Nanobody substitutions against a Dothideomycetes phage tail protein

The target is a phage tail protein from Dothideomycetes, possibly a single domain of it.

Target sequence: MSQKKKPSGASEIPILFTIGGSRHELFIISTASSYSDITSEIATLAASSPNCTESLSKYKKAGEEKVTEIKVKWAATARDAKIWPTSTILTEDNTEAVLMMIEKSGGLGRDVFEVRLEGQKGE

Starting nanobody, numbered sequentially rather than by an antibody scheme: EVQLVESGGGVVQPGGSLRLSCVASRIDIKNHGVAWYRQTPGNQRDWLATITSYGRTTYADSVKGRFTVSRDNAKNTVYLQMNSLRPEDTALYYCRDYSTDYWGQGTLVTVSS

Predicted structure:
């Protein structure tokens, strides 16, 4: 049995994201992921993962929440804290560089995505 | 103006199939995550399926095994293949582009017994 090999250059890295104090999930990101892919997977998990849907109210319907911000919280490692920031806002333009930095730092879930969601009305 | 346009809705019998299309204009969605939602009157839109730019798919339990999301980036289009349709699938179906947070206008699917 043989499979055609995918073109090389993309890696998978594990990421933890958090929403507020208690909602969270781990997921696998391809280094080829766009910003939109990342927000879509987070929004999907926020609606579907038990670690995100333990929410406080049975009346809140998951699924329409919008990712409004992803802040990368950089792990405290061999970085010079006088120069290197503790966090970076993930954007469309910097996603590739951010994912490369995370991958090259070992990709072991040390850098965390801090996510902000807002609810949307269905009207 | 950026637009997402759903099409392919119609009236089908239970057990039937439909293929919905979501065509984007004035933006290239090749790097965008896109989802399908549906809505019945008086309710919020329910998430159904998401597809990433590189083809990873995720489905709500209610449609898993019956619905398949796919994309054709050359046509700037995302599809929803709906099989084994039930009266409960009657709804207005929307696509959502997560990069821009635009929604389409919806396409109506009616599954009548």
């Amino acid at each position: 049995m043989s499979q055609k090999k995918k073109p090389s250059g993309a890696s998978e890295i594990p990421i933890l994201f958090t929403i507020g104090g208690s909602r969270h999930e781990l997921f696998i990101i391809s280094t080829a992921s766009s910003y939109s892919d990342i927000t879509s997977e987070i929004a999907t998990l926020a609606a579907s993962s038990p670690n995100c849907t333990e929410s406080l109210s049975k009346y809140k319907k998951a699924g329409e929440e919008k990712v409004t911000e992803i802040k990368v919280k950089w792990a405290a490692t061999a970085r010079d804290a006088k120069i290197w920031p503790t966090s970076t806002i993930l954007t469309e333009d910097n996603t590739e560089a951010v994912l490369m930095m995370i991958e090259k730092s070992g990709g072991l879930g040390r850098d965390v995505f801090e996510v902000r969601l807002e609810g949307q009305k269905g009207e | 103006e950026v637009q997402l346009v759903e099409s392919g809705g119609g009236v089908v019998q239970p057990g039937g199939s439909l293929r919905l299309s979501c065509v984007a204009s004035r933006i290239d969605i090749k790097n965008h995550g896109v989802a399908w939602y549906r809505q019945t009157p008086g309710n919020q839109r329910d998430w159904l399926a998401t597809i990433t730019s590189y083809g990873r798919t995720t489905y709500a339990d209610s449609v898993k095994g019956r619905f398949t999301v796919s994309r054709d980036n050359a046509k700037n289009t995302v599809y929803l293949q709906m099989n084994s349709l039930r009266p409960e699938d009657t709804a207005l179906y929307y696509c959502r582009d997560y990069s821009t947070d635009y929604w389409g206008q919806g396409t109506l699917v009616t599954v009548s017994s």

All structures and outcomes here are computed predictions about the binding interface, not measurements.

Following T58S/R96Y, the first trial, the binder is predicted to bind much more weakly than the starting design, which remains the template (the best design so far). In CDR2, T58 rests against target T44, while R96 in CDR3 only grazes the target's G63 to K66 stretch and Q120. The variant has no reliable modelled pose, and the loss could come from the missing methyl group, the missing charge or both.

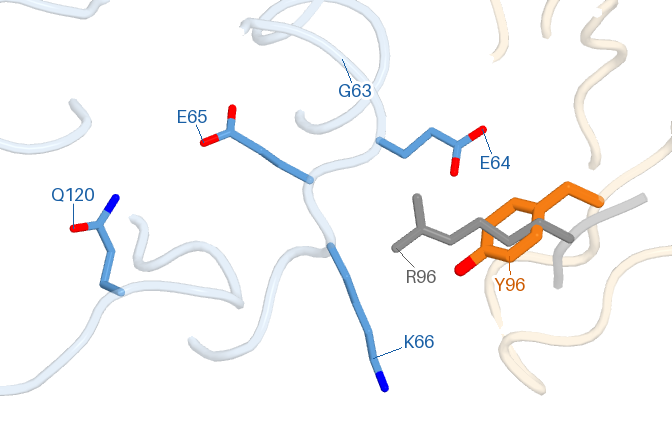
R96Y near target G63, E64, E65, K66 and Q120, with the old side chain gray, the new one orange and target residues blue. The close-ups each come from a single predicted structure, whose polar contacts are dashed; a bond that most other predictions lack is treated as absent in the text.

The G33K/Y54T variant is dropped, with far worse predicted binding. The backbone of G33 in CDR1 hydrogen-bonds to target S36. Y54 in CDR2 lies against target S30, S33 and D37 and hydrogen-bonds to E41. No dependable pose emerges, but lysine may crowd the helix there, and threonine probably cannot cover the same surface as a ring.

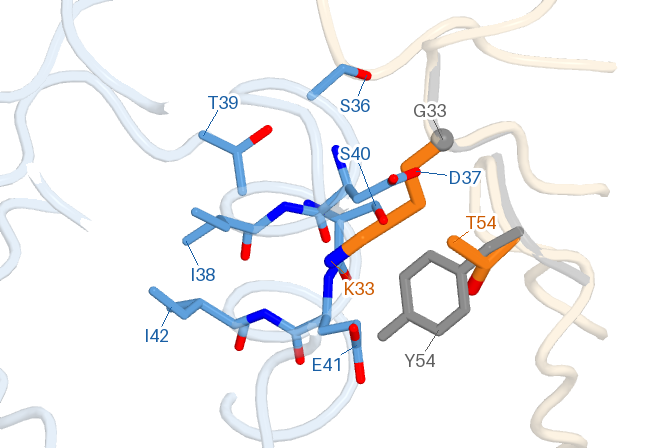
G33K/Y54T laid onto the template's pose, beside target residues S36 to I42.

Next to be evaluated is D101W, and the result is a looser predicted binder than the template. D101 in CDR3 forms a salt bridge with target K66 and a hydrogen bond with Q120. Tryptophan gives up the charge pairing, and the model settles on no pose that would show a contact replacing it.

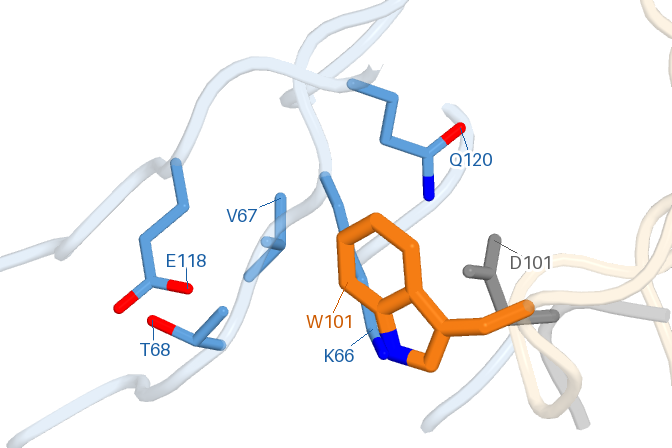
D101W laid onto the template's pose, near target K66, V67 and Q120.

With Y98E, the binder is expected to hold the target much less firmly. Y98 in CDR3 sits against S40 and A43 on the target helix. Glutamate replaces a broad ring with a negative charge, which plausibly suits these small, neutral residues poorly, though the variant's placement is uncertain.

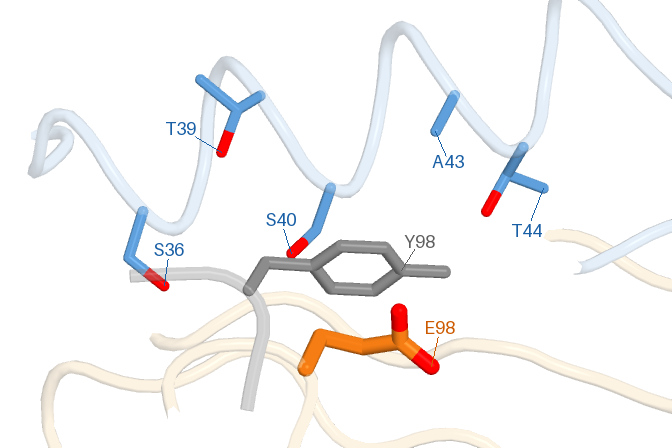
Y98E beside target S36, T39, S40, A43 and T44.

R56T, in CDR2, strongly disfavors predicted binding. R56 hydrogen-bonds to the backbone of target I28 and forms a salt bridge with E41. Threonine is neutral and probably too short to reach either partner, and the complex is no longer modelled with confidence.

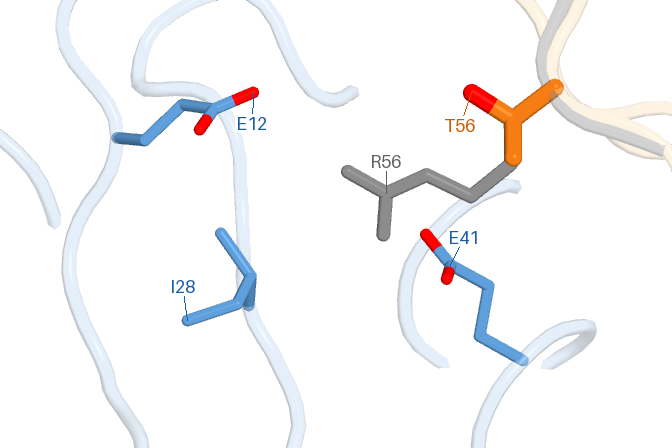
R56T laid onto the template's pose, near target E12, I28 and E41.

Following S99G, the binder is predicted to bind more strongly, and this variant becomes the template. S99 in CDR3 only brushes target S36 and E92, and glycine keeps just the light touch on S36. Elsewhere, binder G33 gains a backbone hydrogen bond to target D37, and Y54 gains a hydrogen bond to target S33. Binder Y37 and T58 lose their packing against target G63 and T44, respectively. Removing the side chain may let the loops settle better against the helix.

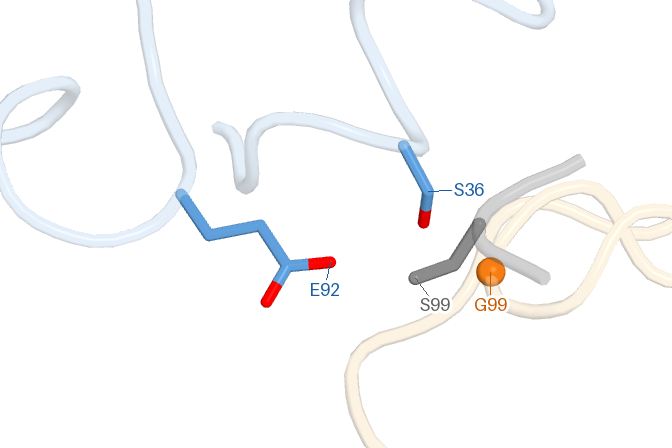
S99G near target S36 and E92.

The G33Q/G99A variant is set aside, as its predicted binding is far worse. In the template, the G33 backbone bonds to target S36 and D37, and G99 just reaches S36. Both substitutions add bulk near the start of the helix, so crowding is a reasonable guess. There is no trustworthy pose, and the two effects cannot be separated.

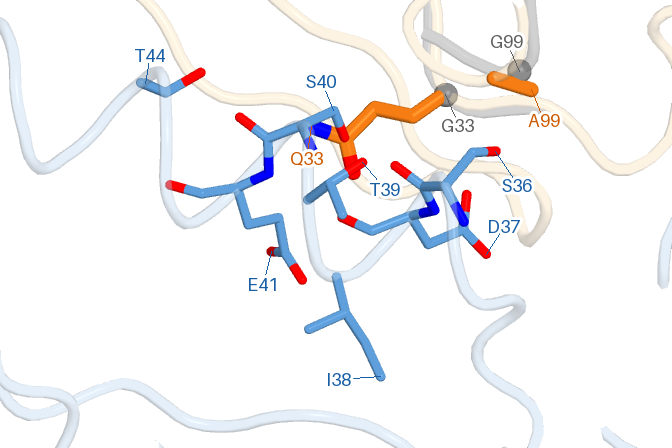
G33Q/G99A laid onto the template's pose, beside target S36, D37, S40 and E41.

The next trial evaluates T52P, which gives a looser predicted binder than the template. T52 in CDR2 nestles against target D37 and E41. Proline removes a hydroxyl and a backbone NH and restricts the loop's shape, which could disturb neighboring binder S53 and Y54. The variant's pose is too uncertain to confirm this.

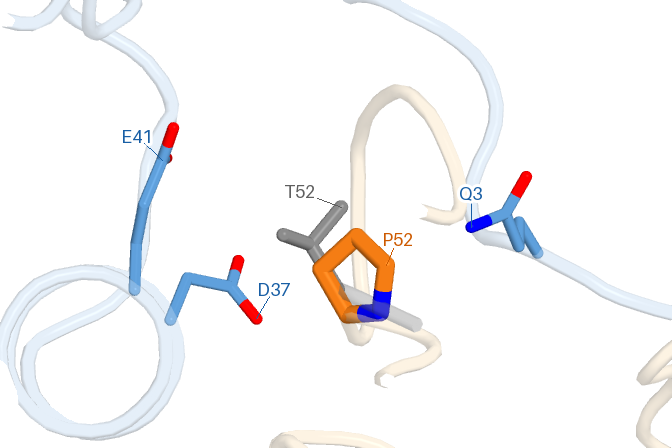
T52P near target Q3, D37 and E41.

With G33A/R56K, the binder is predicted to hold the target more firmly, and both substitutions enter the template. Binder A33 keeps the backbone bond to target S36 but not the one to D37. R56, by now paired with target E12, gives way to a lysine that pairs with E41 and still bonds to the I28 backbone. Framework Y37 gains a hydrogen bond to target E64, while binder T52, Y54 and R96 lose contacts with target E41, S33 and E65, respectively. A methyl group evidently fits at position 33, but this mixed exchange does not reveal which substitution helps.

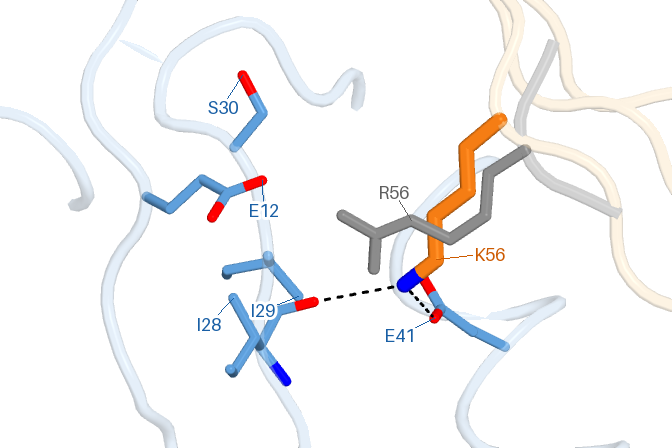
R56K near target E12, I28, S30 and E41.

R96M/Y98N, both in CDR3, strongly disfavors binding in the prediction. In this template the two residues converge on target E64, R96 through a salt bridge and Y98 through a hydrogen bond, with the ring also resting on S40. Methionine has no charge and asparagine is much shorter than tyrosine, so both links to E64 are probably lost. No clear pose is found.

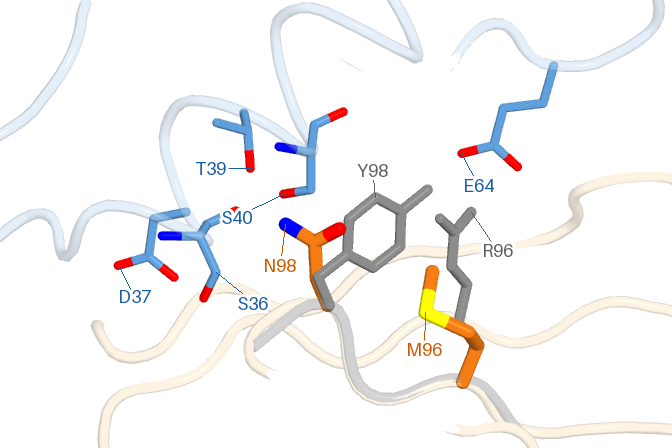
R96M/Y98N laid onto the template's pose, near target S36, S40 and E64.

Following Y98H, the binder is expected to bind much more weakly. Histidine keeps an aromatic ring but lacks the reach of the tyrosine hydroxyl. In this template it may be unable to touch target S40 and bond to E64 at once, although the model cannot place the variant reliably.

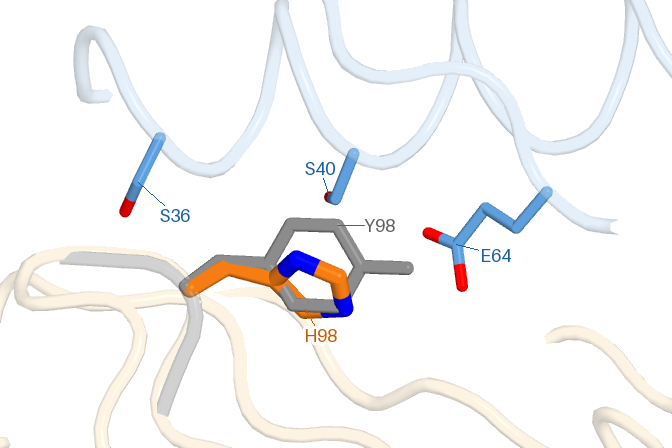
Y98H laid onto the template's pose, near target S36, S40 and E64.

The K56H variant is not kept, since predicted binding is far worse. K56 links the backbone of target I28 with the carboxylate of E41. Histidine is shorter and mostly uncharged at neutral pH, and like threonine earlier it yields no convincing pose. Together these results suggest that the position needs length and positive charge.

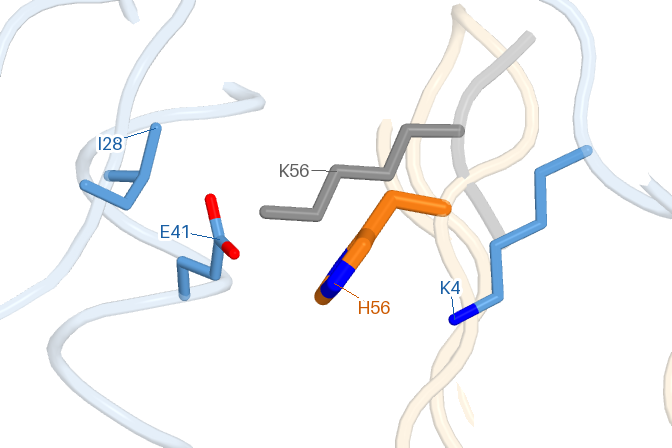
K56H near target K4, I28 and E41.

Y54S is evaluated next, and it makes a looser predicted binder than the template. The tyrosine covers target S30, S33 and D37, whereas serine only skims D37. Both side chains carry a hydroxyl, so the ring's size and reach appear to be what matters on this patch.

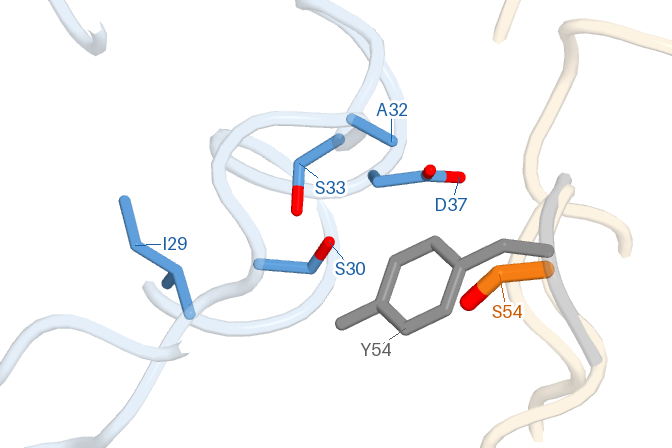
Y54S beside target S30, A32, S33 and D37.

With D28S/K56R, the binder is modelled as holding the target less firmly. Position 28 in CDR1 makes no lasting target contact as either aspartate or serine. Arginine at 56 keeps the salt bridge with target E41 but loses lysine's hydrogen bond to the I28 backbone. That could account for the decline, though an indirect effect of D28S cannot be excluded.

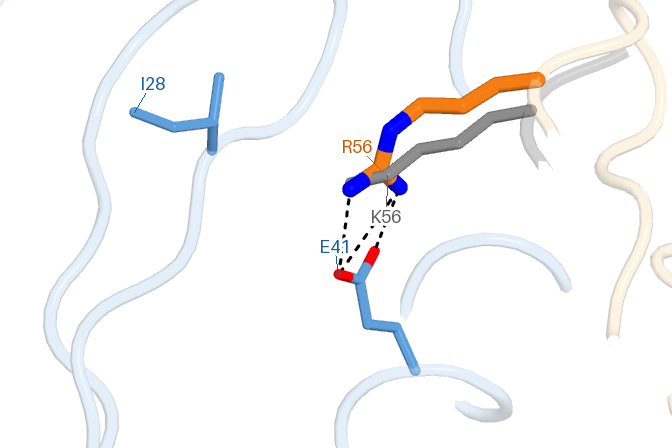
K56R near target I28 and E41.

Y98H/D101W, within CDR3, favors predicted binding and is carried into the template. The pose shifts. H98 gives up tyrosine's bond to target E64, but it rests on S40, hydrogen-bonds to it and bonds to S36 through its backbone. W101 trades the salt bridge with target K66 for packing against T39, A43 and K66. Binder H32 and G99 gain packing and a backbone bond, respectively, at target S36, while K56 loses its salt bridge with E41.

Each substitution lowers predicted binding when tried alone, Y98H on the same template and D101W on the starting design. They seem to depend on each other, perhaps because the smaller ring at 98 lets the larger one at 101 reach the helix.

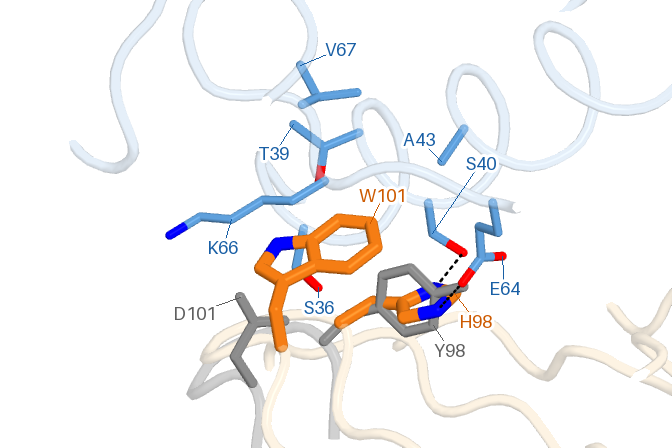
Y98H/D101W beside target S36, T39, S40, A43, E64 and K66.

Following Y54R/R96I, the binder is predicted to bind much more weakly. Y54 now spans target K6, S30, A32, S33 and D37, of which arginine retains only A32. Isoleucine at 96 loses the salt bridge with target E64 and finds no stable partner. Binder W101 also slips off target T39, and although K56 regains E41, that apparently cannot offset losses at two separate sites.

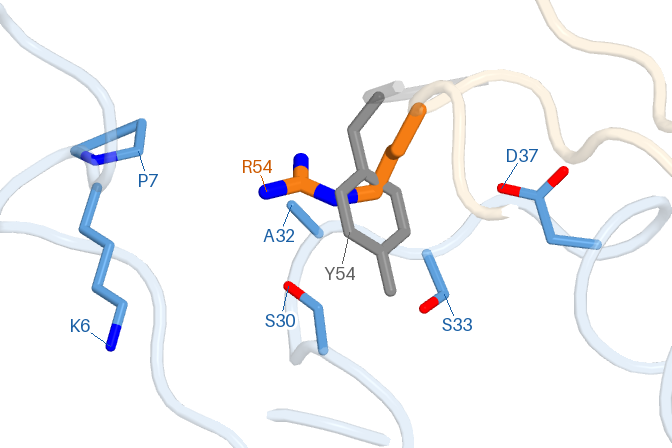
Y54R near target K6, S30, A32, S33 and D37.

The Y54L/W101D variant is discarded for worse predicted binding. Leucine, like arginine, touches only A32 of the target patch that tyrosine covers. D101 restores the salt bridge with target K66, and K56 pairs with E41 again, but the tryptophan's packing goes. Binder H32 loses its packing on target S36, and H98 its hydrogen bonds to S36 and S40. This fits the idea that W101 supports H98, although Y54L may share responsibility.

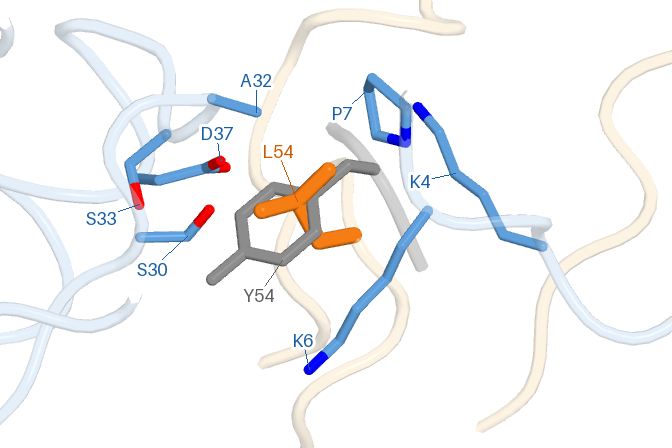
Y54L near target K6, S30, A32, S33 and D37.

The best design overall carries G33A/R56K/Y98H/S99G/D101W. It is predicted to bind far better than the starting design, with a confidently modelled interface.

Final sequence: EVQLVESGGGVVQPGGSLRLSCVASRIDIKNHAVAWYRQTPGNQRDWLATITSYGKTTYADSVKGRFTVSRDNAKNTVYLQMNSLRPEDTALYYCRDHGTWYWGQGTLVTVSS

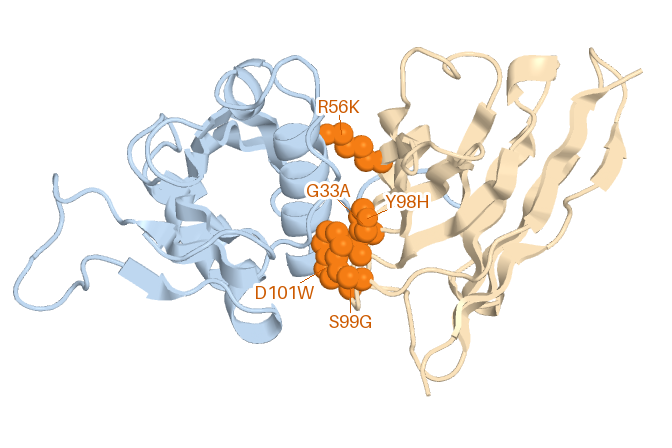
The final complex, with the target pale blue, the binder pale orange and side chains that differ from the start as orange spheres.

The predictions favor a binder that fits closely along the target helix from S36 to T44. Binder N31, A33, H98 and G99 make backbone hydrogen bonds to target S34 and S36, with H32 also resting on S36. Binder T52 and S53 engage target D37, and framework W47 covers T44. Small residues suit this close approach: alanine or glycine at 33, and glycine at 99. Variants with lysine or glutamine at 33 fare badly, though always alongside another substitution.

Around that core, the predictions favor tyrosine at 54, spread across target K6, S30, A32, S33 and D37, and arginine at 96, which joins framework Y37 at target E64. Histidine at 98 and tryptophan at 101 are favored as a pair, covering target T39, S40, A43 and K66. Position 56 does best with a long, positive side chain, although K56 has no steady contact in the final pose.

The changes to avoid are proline at 52, a small residue at 54, threonine or histidine at 56, glutamate at 98, and either half of the H98/W101 pair alone. Every variant that replaces R96 or Y54 is predicted to bind worse, though only Y54S is tested by itself. Salt bridges alone are a poor guide, since the favored design gives up those with target E41 and K66 while gaining packing and hydrogen bonds along the helix.